# Mutations at the interface between a nanobody and BetI

The nanobody covered a largely helical surface near the N-terminus of BetI, an HTH-type transcriptional regulator from Alphaproteobacteria, where hydrophobic side chains lay among polar and charged ones. All structures and outcomes reported here came from computational prediction, and no affinity was measured.

Target sequence: MPKIGMEAVRKSALIHATIAEIGEAGTLDVTVSRIAKRAGMSSALAHHYFGSKEQMFLETMRFVLRQYGAAVRTNLAQAKTPQERIRAITDSSFDSSQFEREVIAAWLNFYVRALRSSETRRLLQIYARRLQSNLLHDLRKLLDDDCAEAAAQGLAALIDGFYIRAALQDSVPERERIKSMVGDYLNFWLERAHDGH

Starting nanobody sequence: EVQLVESGGGLVQPGGSLRLSCAASGFFISFVDMSWVRQAPGKGLEWIGRIDTAGSTKYNPSLKSLVTISRDNSKNTLYLQMNSLRAEDTATYYCATGADEKVISRDSGYWGQGTTVTVSS

Modelled complex:
């Protein structure tokens, strides 16, 4: 039998350390040596598992995206109406596992890296297209096509905006207040459609 | 540092239920297969079951009706729900990475210190 769990745990520890280093250092220039030290292993062993710093960051990004997807699925399991489903999707961005200092810093780091990394940009583009598609699925049940597309883009931009603004905060973000503000934005679209579109 | 800490053990009457917790730190439990293993006094290690990264569970057939494994990724915590407990369920219960039905070794993967469950009248 292979060493079940040992490699996976060590990779997970490196990803955990990468997120923590990004959040603590507040810099784009986090080294493999610092990450490996935080994870309790040598730089040589860290390179064995990921090959390069760039691959380590990509795997960290894939993990963060996977955790986001799991949060969306969990929240959707409880949603019945199109409006509830849209709220399940947008609320997932602000759940405690997603909207905390280190994860927020990781997201900002990924966006900056996308300016120079086609692989990072591609992963973010896939995320953006999936978010847009998920929102549109239910928005088109409530709005005409043009309004649904605009509302979806606006919701995505608002989520991004709250992440950026949270990076300016010293205190724990008020997640429920943010969820309410995002909900109000959705409601403005729904009321506007009733009034004349 | 990778660490696993079990809790929730204690004395319970036959027929009772108990939920054990395993708090993980230094890694994400959602990234790895996680297992529960127990050791009754004077006995060897017995695999209880595992939960994989997709959330799919597999159980020891002799315990399948008695146990449920779950996890909460936001708390980085693994759970073992045990029902209809009997005296033979008295054991020290461990959470571990990587243990499965065919490979149960404290020398592979990471293990907690264990929490003791005593089932007695």

Residues were numbered sequentially along each chain, without an antibody numbering scheme. In the nanobody's CDR1 loop, Phe27, Phe28, Ser30, Phe31 and Val32 covered the target's helical stretch from Ala8 to Ile19 and reached its Phe63 and Gln67. Framework Val2 and the CDR3 residues Thr97 and Tyr110 gathered around target Val9. Each design was made from, and compared with, the best so far, termed the working design.

## p.Phe31Asp

Next to the starting nanobody, the p.Phe31Asp variant was predicted to bind better. In CDR1, Phe31 had rested against target Lys11, Ser12, Ile15 and Phe63. Aspartate kept only the Phe63 contact but formed a salt bridge with target Arg66, suggesting that a complementary charge was worth more here than a broad aromatic surface. This became the working design.

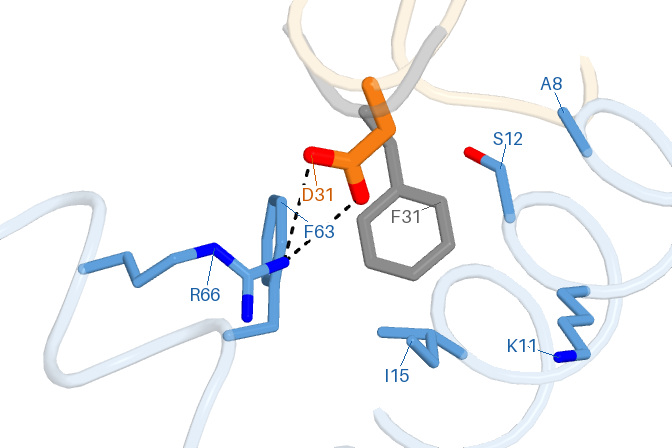
The p.Phe31Asp site, with the old side chain in gray, the new one in orange and target residues, including Phe63 and Arg66, in blue. Here and below, any dashes link polar atoms that lie close in one sampled model; a bond that most other predictions lack is treated as absent in the text.

## p.Phe28Asn and p.Ser108Tyr

Together, p.Phe28Asn and p.Ser108Tyr appeared to impair modelled binding severely. In CDR1, Phe28 had nestled against target Ile15, His16, Ile19 and Phe63, with a backbone hydrogen bond to Ser12, whereas Ser108 in CDR3 only grazed target Met6. The variant could not be placed reliably and was dropped. Losing the ring from a largely hydrophobic patch was a plausible cause, although the mutations were not separated.

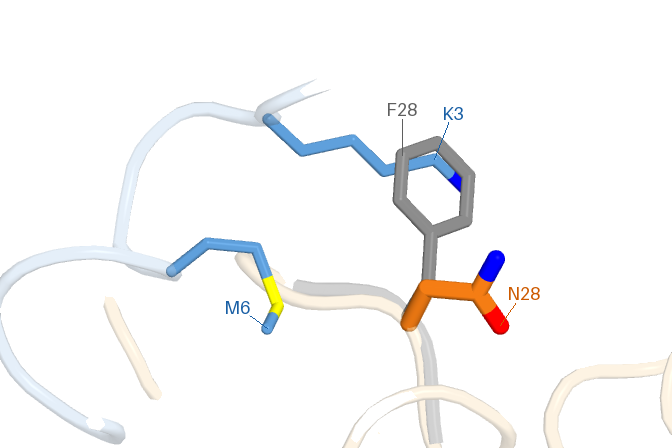
The p.Phe28Asn site with target Lys3 and Met6, the old binder laid onto the new pose.

## p.Tyr110Gly

The mutation p.Tyr110Gly had no appreciable effect on predicted binding. Tyr110 in CDR3 had leaned on target Met6 and Val9, while glycine, lacking a side chain, made no lasting contact. The ring thus seemed to contribute little overall despite lying at the interface. The working design was unchanged.

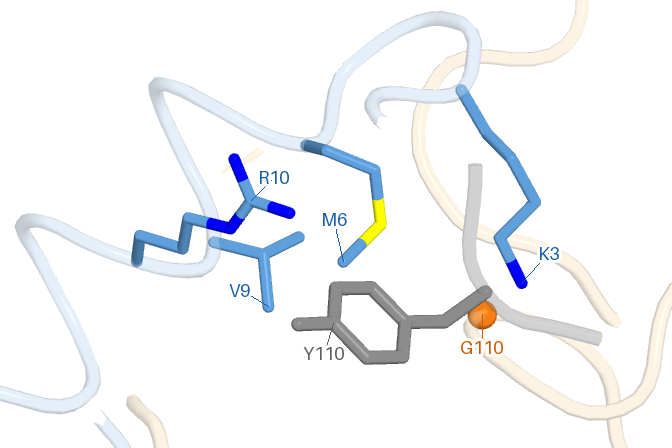
The p.Tyr110Gly site beside target Met6 and Val9.

## p.Ser30Met

The p.Ser30Met variant's predicted engagement with the target intensified. In the working design, Ser30 of CDR1 only brushed target Phe63 and Gln67, but methionine packed against both and against Arg66. Its long, flexible, nonpolar side chain probably suited the aromatic ring and the aliphatic stems of the two polar residues. The mutation was carried forward.

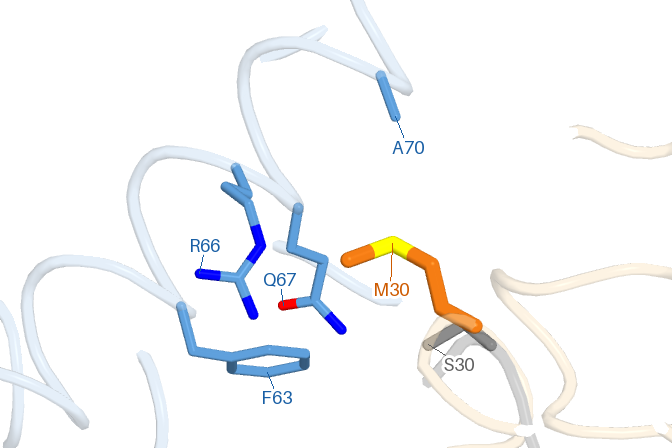
The p.Ser30Met site with target Phe63, Arg66, Gln67 and Ala70.

## p.Phe28Leu

Next to the working design, the p.Phe28Leu variant was predicted to bind far worse. Where Phe28 had fitted against target Ile15, His16, Ile19 and Phe63, leucine yielded no dependable binding geometry. Because leucine is also nonpolar, this single change suggested that the patch needed the size or flat shape of the ring as well as its hydrophobicity. Phe28 was retained.

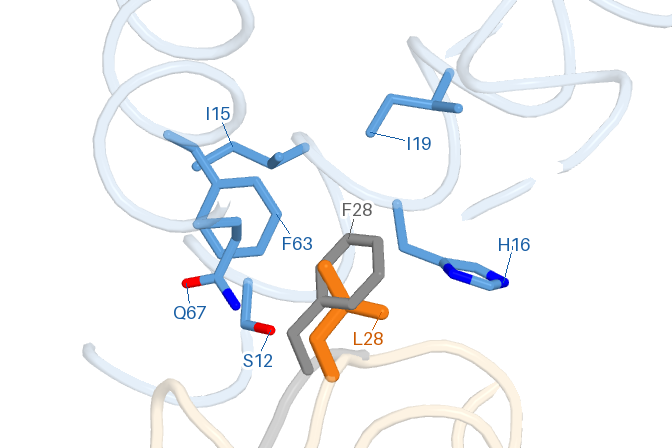
The p.Phe28Leu site among target Ile15, His16, Ile19 and Phe63.

## p.Met30His

In the model, p.Met30His appeared to impair binding greatly. Histidine touched and hydrogen-bonded to target Gln67 but gave up methionine's packing against Phe63 and Arg66. Binder Asp31 also exchanged its salt bridge for packing and a hydrogen bond with target Ser12, and binder Glu1 gained a backbone bond with target Arg38. The new polar contacts apparently could not repay the losses around Arg66, and Met30 stayed.

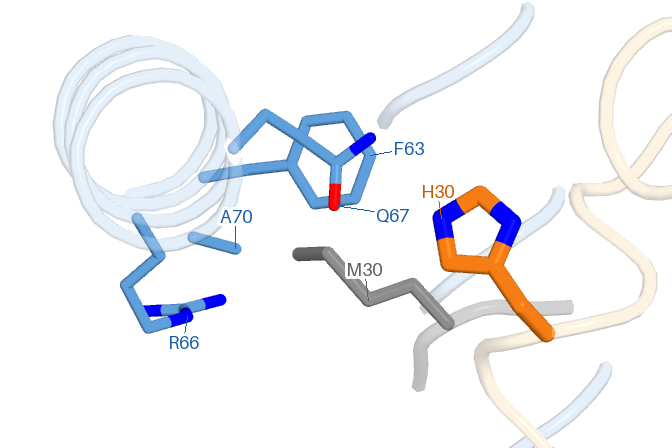
The p.Met30His site facing target Phe63, Arg66 and Gln67.

## p.Gly26Val and p.Phe27Tyr

The CDR1 pair p.Gly26Val and p.Phe27Tyr sharply weakened predicted binding. Residue 26 remained in marginal contact with target Ala13 and His16. Tyr27 kept phenylalanine's contacts with target Val9 and Ser12 but lost Ala13, while binder Asp31 gained packing and a hydrogen bond with Ser12. Either the added hydroxyl or the loss of glycine's flexibility might have shifted the loop. Neither mutation was kept.

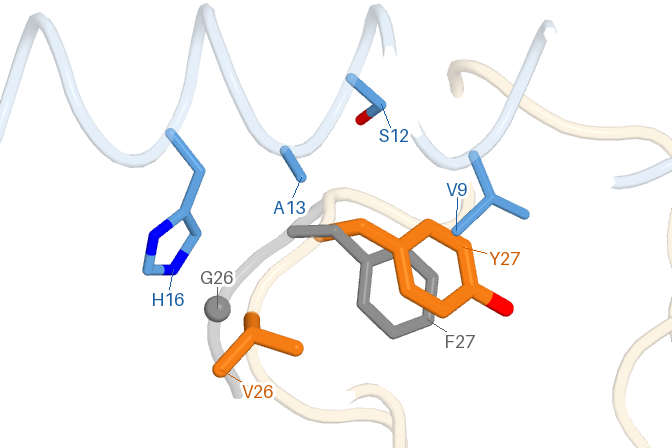
The p.Gly26Val and p.Phe27Tyr sites along target Val9, Ser12, Ala13 and His16.

## p.Phe28Leu and p.Tyr110Ile

With p.Phe28Leu and p.Tyr110Ile, computed engagement with the target faded markedly. The mutations replaced the rings lying against the target's Ile15 and Phe63 region and its Met6 and Val9, respectively, and no trustworthy placement emerged. Since p.Phe28Leu alone had done similar damage, it probably sufficed to explain the result. The design was set aside.

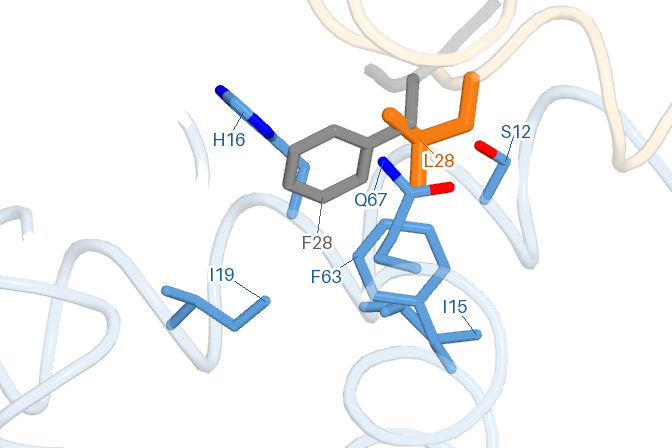
The p.Phe28Leu site in the double variant, with target Ile15, His16, Ile19 and Phe63.

## p.Val32Tyr

Compared with the working design, the p.Val32Tyr variant was expected to bind far worse. The binder's Val32, in CDR1, had sat against target Ala8 and Val9, and with tyrosine the nanobody's position became uncertain. A compact side chain so close to the helix probably left no room for a bulky phenol ring. Valine was retained.

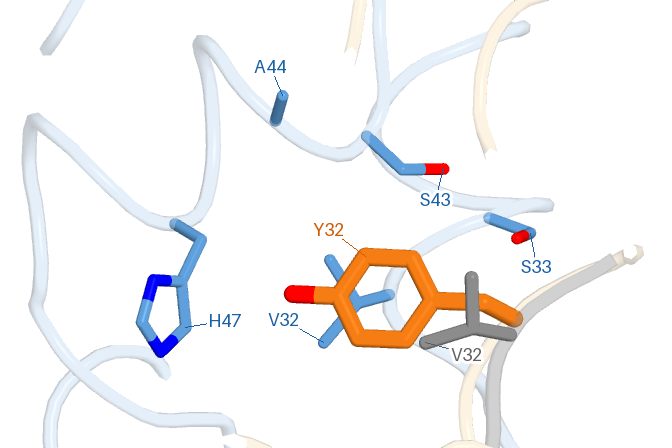
The binder's p.Val32Tyr site with the target's own Val32, Ser33, Ser43, Ala44 and His47, the old binder laid onto the new pose.

## p.Phe27Ser and p.Phe28Tyr

Combining p.Phe27Ser and p.Phe28Tyr appeared to impair predicted binding substantially. Tyr28 preserved the contacts of Phe28, but Ser27 lost target Val9 and Ala13, keeping only Ser12, and binder Val32 parted from target Ala8. This pointed to lost packing at position 27, although a cost from the hydroxyl of Tyr28 could not be excluded. Both phenylalanines stayed.

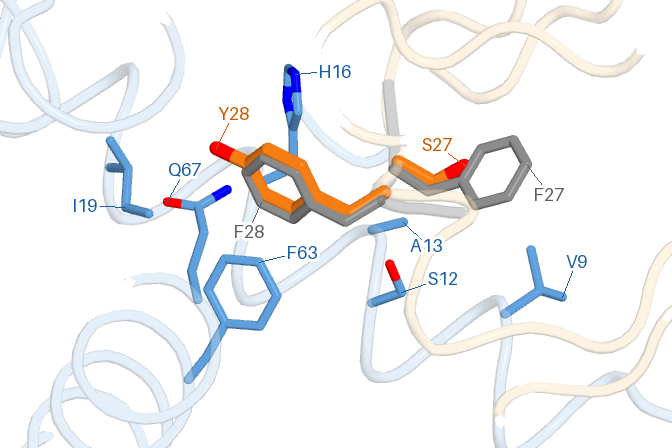
The p.Phe27Ser and p.Phe28Tyr sites with target Val9, Ser12, Ala13, His16 and Phe63.

## p.Thr97Ile

The mutation p.Thr97Ile left computed binding essentially unchanged. At this CDR3 position, both beta-branched residues rested on target Val9. The more hydrophobic isoleucine found no new partner, and binder Val32 lost its contact with target Ala8. It was not adopted.

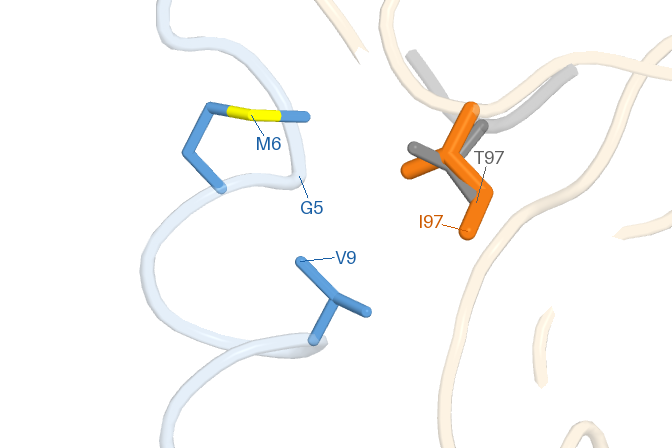
The p.Thr97Ile site near target Gly5, Met6 and Val9.

## p.Gly109Ala

The p.Gly109Ala variant's modelled engagement with the target remained steady. Gly109 in CDR3 had only skimmed target Met6, and alanine made similarly faint contact with Ile4 and Met6. The methyl group seemed to be tolerated while burying too little surface to matter, and glycine was kept.

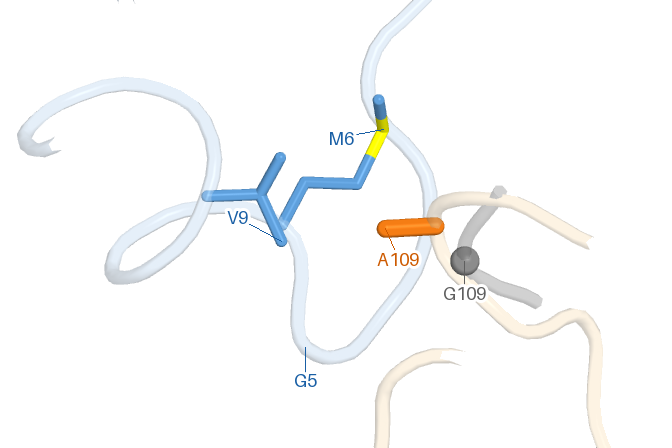
The p.Gly109Ala site near target Gly5, Met6 and Val9.

## p.Gly26His and p.Tyr110Gln

Next to the working design, the variant carrying p.Gly26His and p.Tyr110Gln was predicted to bind better. His26, like glycine, scarcely reached target Ala13 and His16, while Gln110 kept target Met6 and released Val9. Nearby, CDR3 took hold of the target's N-terminal loop: Asp107 formed a backbone-to-backbone hydrogen bond with Ile4, Ser108 packed against Ile4, and Gly109 made a backbone hydrogen bond to Lys3. The slimmer glutamine may have let CDR3 settle there, but neither mutation was tested alone. Both were carried forward.

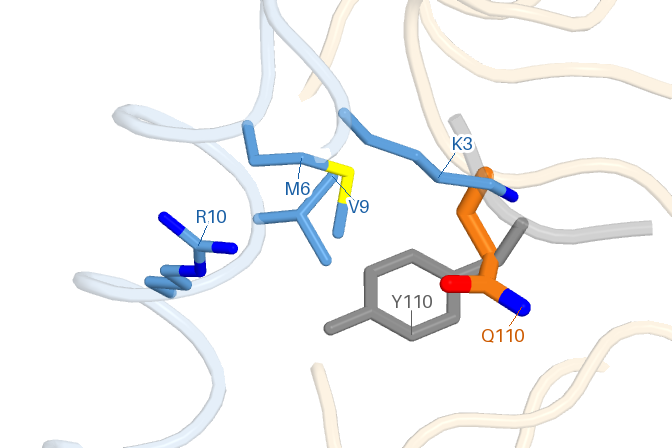
The p.Tyr110Gln site with target Lys3, Met6, Val9 and Arg10.

## p.Asp31Phe and p.Gly109Asp

The reversion p.Asp31Phe, together with p.Gly109Asp, appeared to impair computed binding severely. Phe31 lay against target Ser12, Ile15, Phe63 and Arg66 but could not form the salt bridge. Asp109 lost glycine's backbone bonds to target Lys3 and Ile4, and binder Asp107 and Gln110 lost their holds on Ile4 and Met6, respectively. With both loops affected, the cost could not be assigned to one mutation, and the pair was discarded.

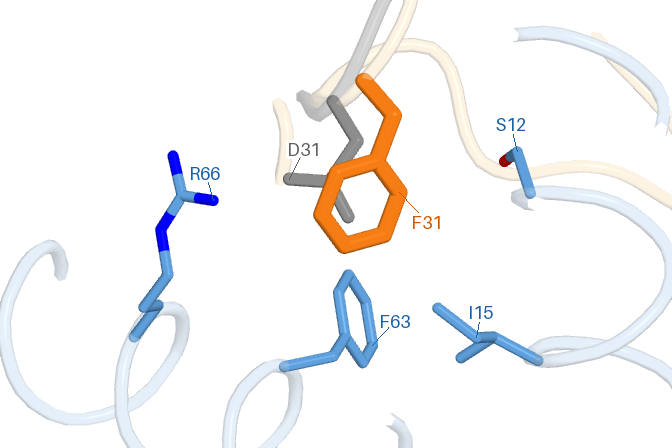
The p.Asp31Phe site among target Ser12, Ile15, Phe63 and Arg66.

## p.Phe27Ile

The mutation p.Phe27Ile weakened predicted binding. Isoleucine still met target Ser12 and Ala13 but no longer reached Val9, and binder Val32 lost target Ala8. The shorter, branched side chain apparently could not span the helix as the ring had, so Phe27 remained.

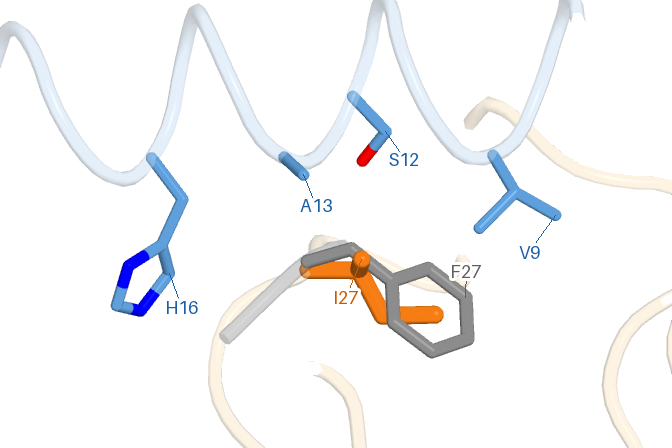
The p.Phe27Ile site along target Val9, Ser12, Ala13 and His16.

## p.Asp107Arg

The p.Asp107Arg variant's engagement with the target was predicted to hold steady. Arginine preserved the backbone bond to target Ile4 and added contact with target Met1. Tolerance of a charge reversal was consistent with this CDR3 position acting mainly through its main chain. Asp107 was kept.

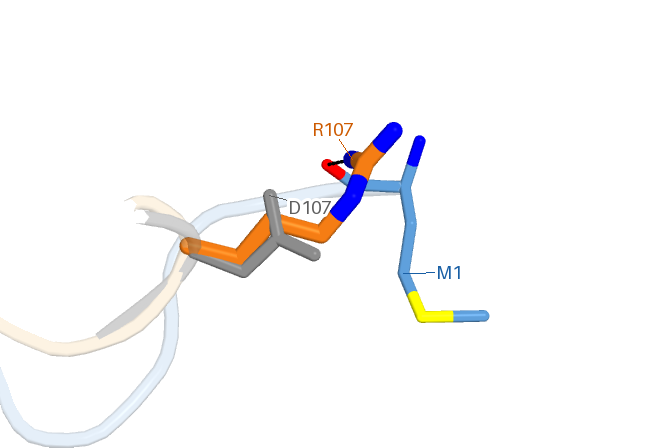
The p.Asp107Arg site beside target Met1.

## p.Met30Ser and p.Gln110Tyr

Relative to the working design, the double reversion p.Met30Ser and p.Gln110Tyr was predicted to bind far worse. Ser30 offered a hydrogen bond to target Gln67 in place of methionine's broader packing. Tyr110 regained target Val9, but CDR3 lost packing and backbone bonds at target Lys3 and Ile4. The earlier single change at position 30 implicated serine, although tyrosine may have added to the cost. Neither reversion was kept.

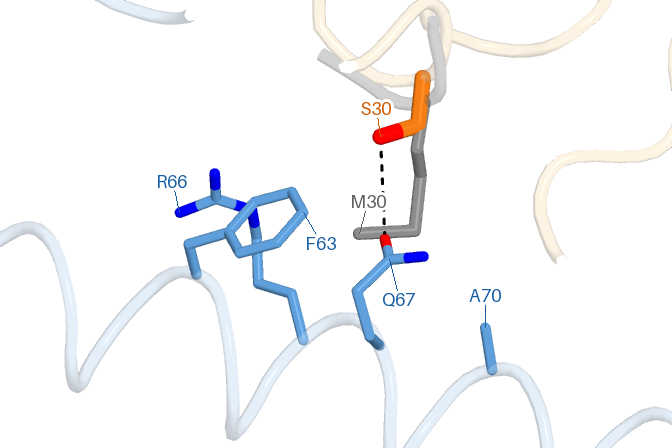
The p.Met30Ser site facing target Phe63, Arg66 and Gln67.

## The resulting nanobody and the preferences of BetI

The best design carried p.Gly26His, p.Ser30Met, p.Phe31Asp and p.Tyr110Gln. It had a confidently modelled interface and was predicted to bind far better than the starting nanobody.

Final sequence: EVQLVESGGGLVQPGGSLRLSCAASHFFIMDVDMSWVRQAPGKGLEWIGRIDTAGSTKYNPSLKSLVTISRDNSKNTLYLQMNSLRAEDTATYYCATGADEKVISRDSGQWGQGTTVTVSS

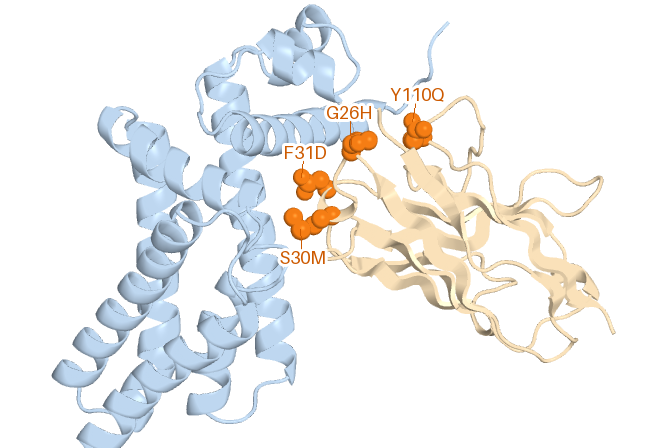
The final complex, with the target in pale blue, the binder in pale orange and the side chains that differ from the start as orange spheres.

The predictions favored an interface carried by the binder's CDR1: phenylalanine at 27 to span target Val9, Ser12 and Ala13, phenylalanine at 28 against target Ile15, His16, Ile19 and Phe63, and a compact valine at 32. Around target Phe63 and Arg66, they preferred a flexible, nonpolar methionine at 30 beside a negatively charged aspartate at 31.

In CDR3, they favored backbone contact with target Lys3 and Ile4, which arose with Gly109 in place when His26 and Gln110 entered together. Isoleucine at 97 and arginine at 107 were tolerated without benefit. The predictions argued against aliphatic substitutes for the rings at 27 and 28, a bulky ring at 32, serine or histidine at 30, and combinations that sacrificed the Arg66 salt bridge or loosened the hold on the target's N-terminal loop.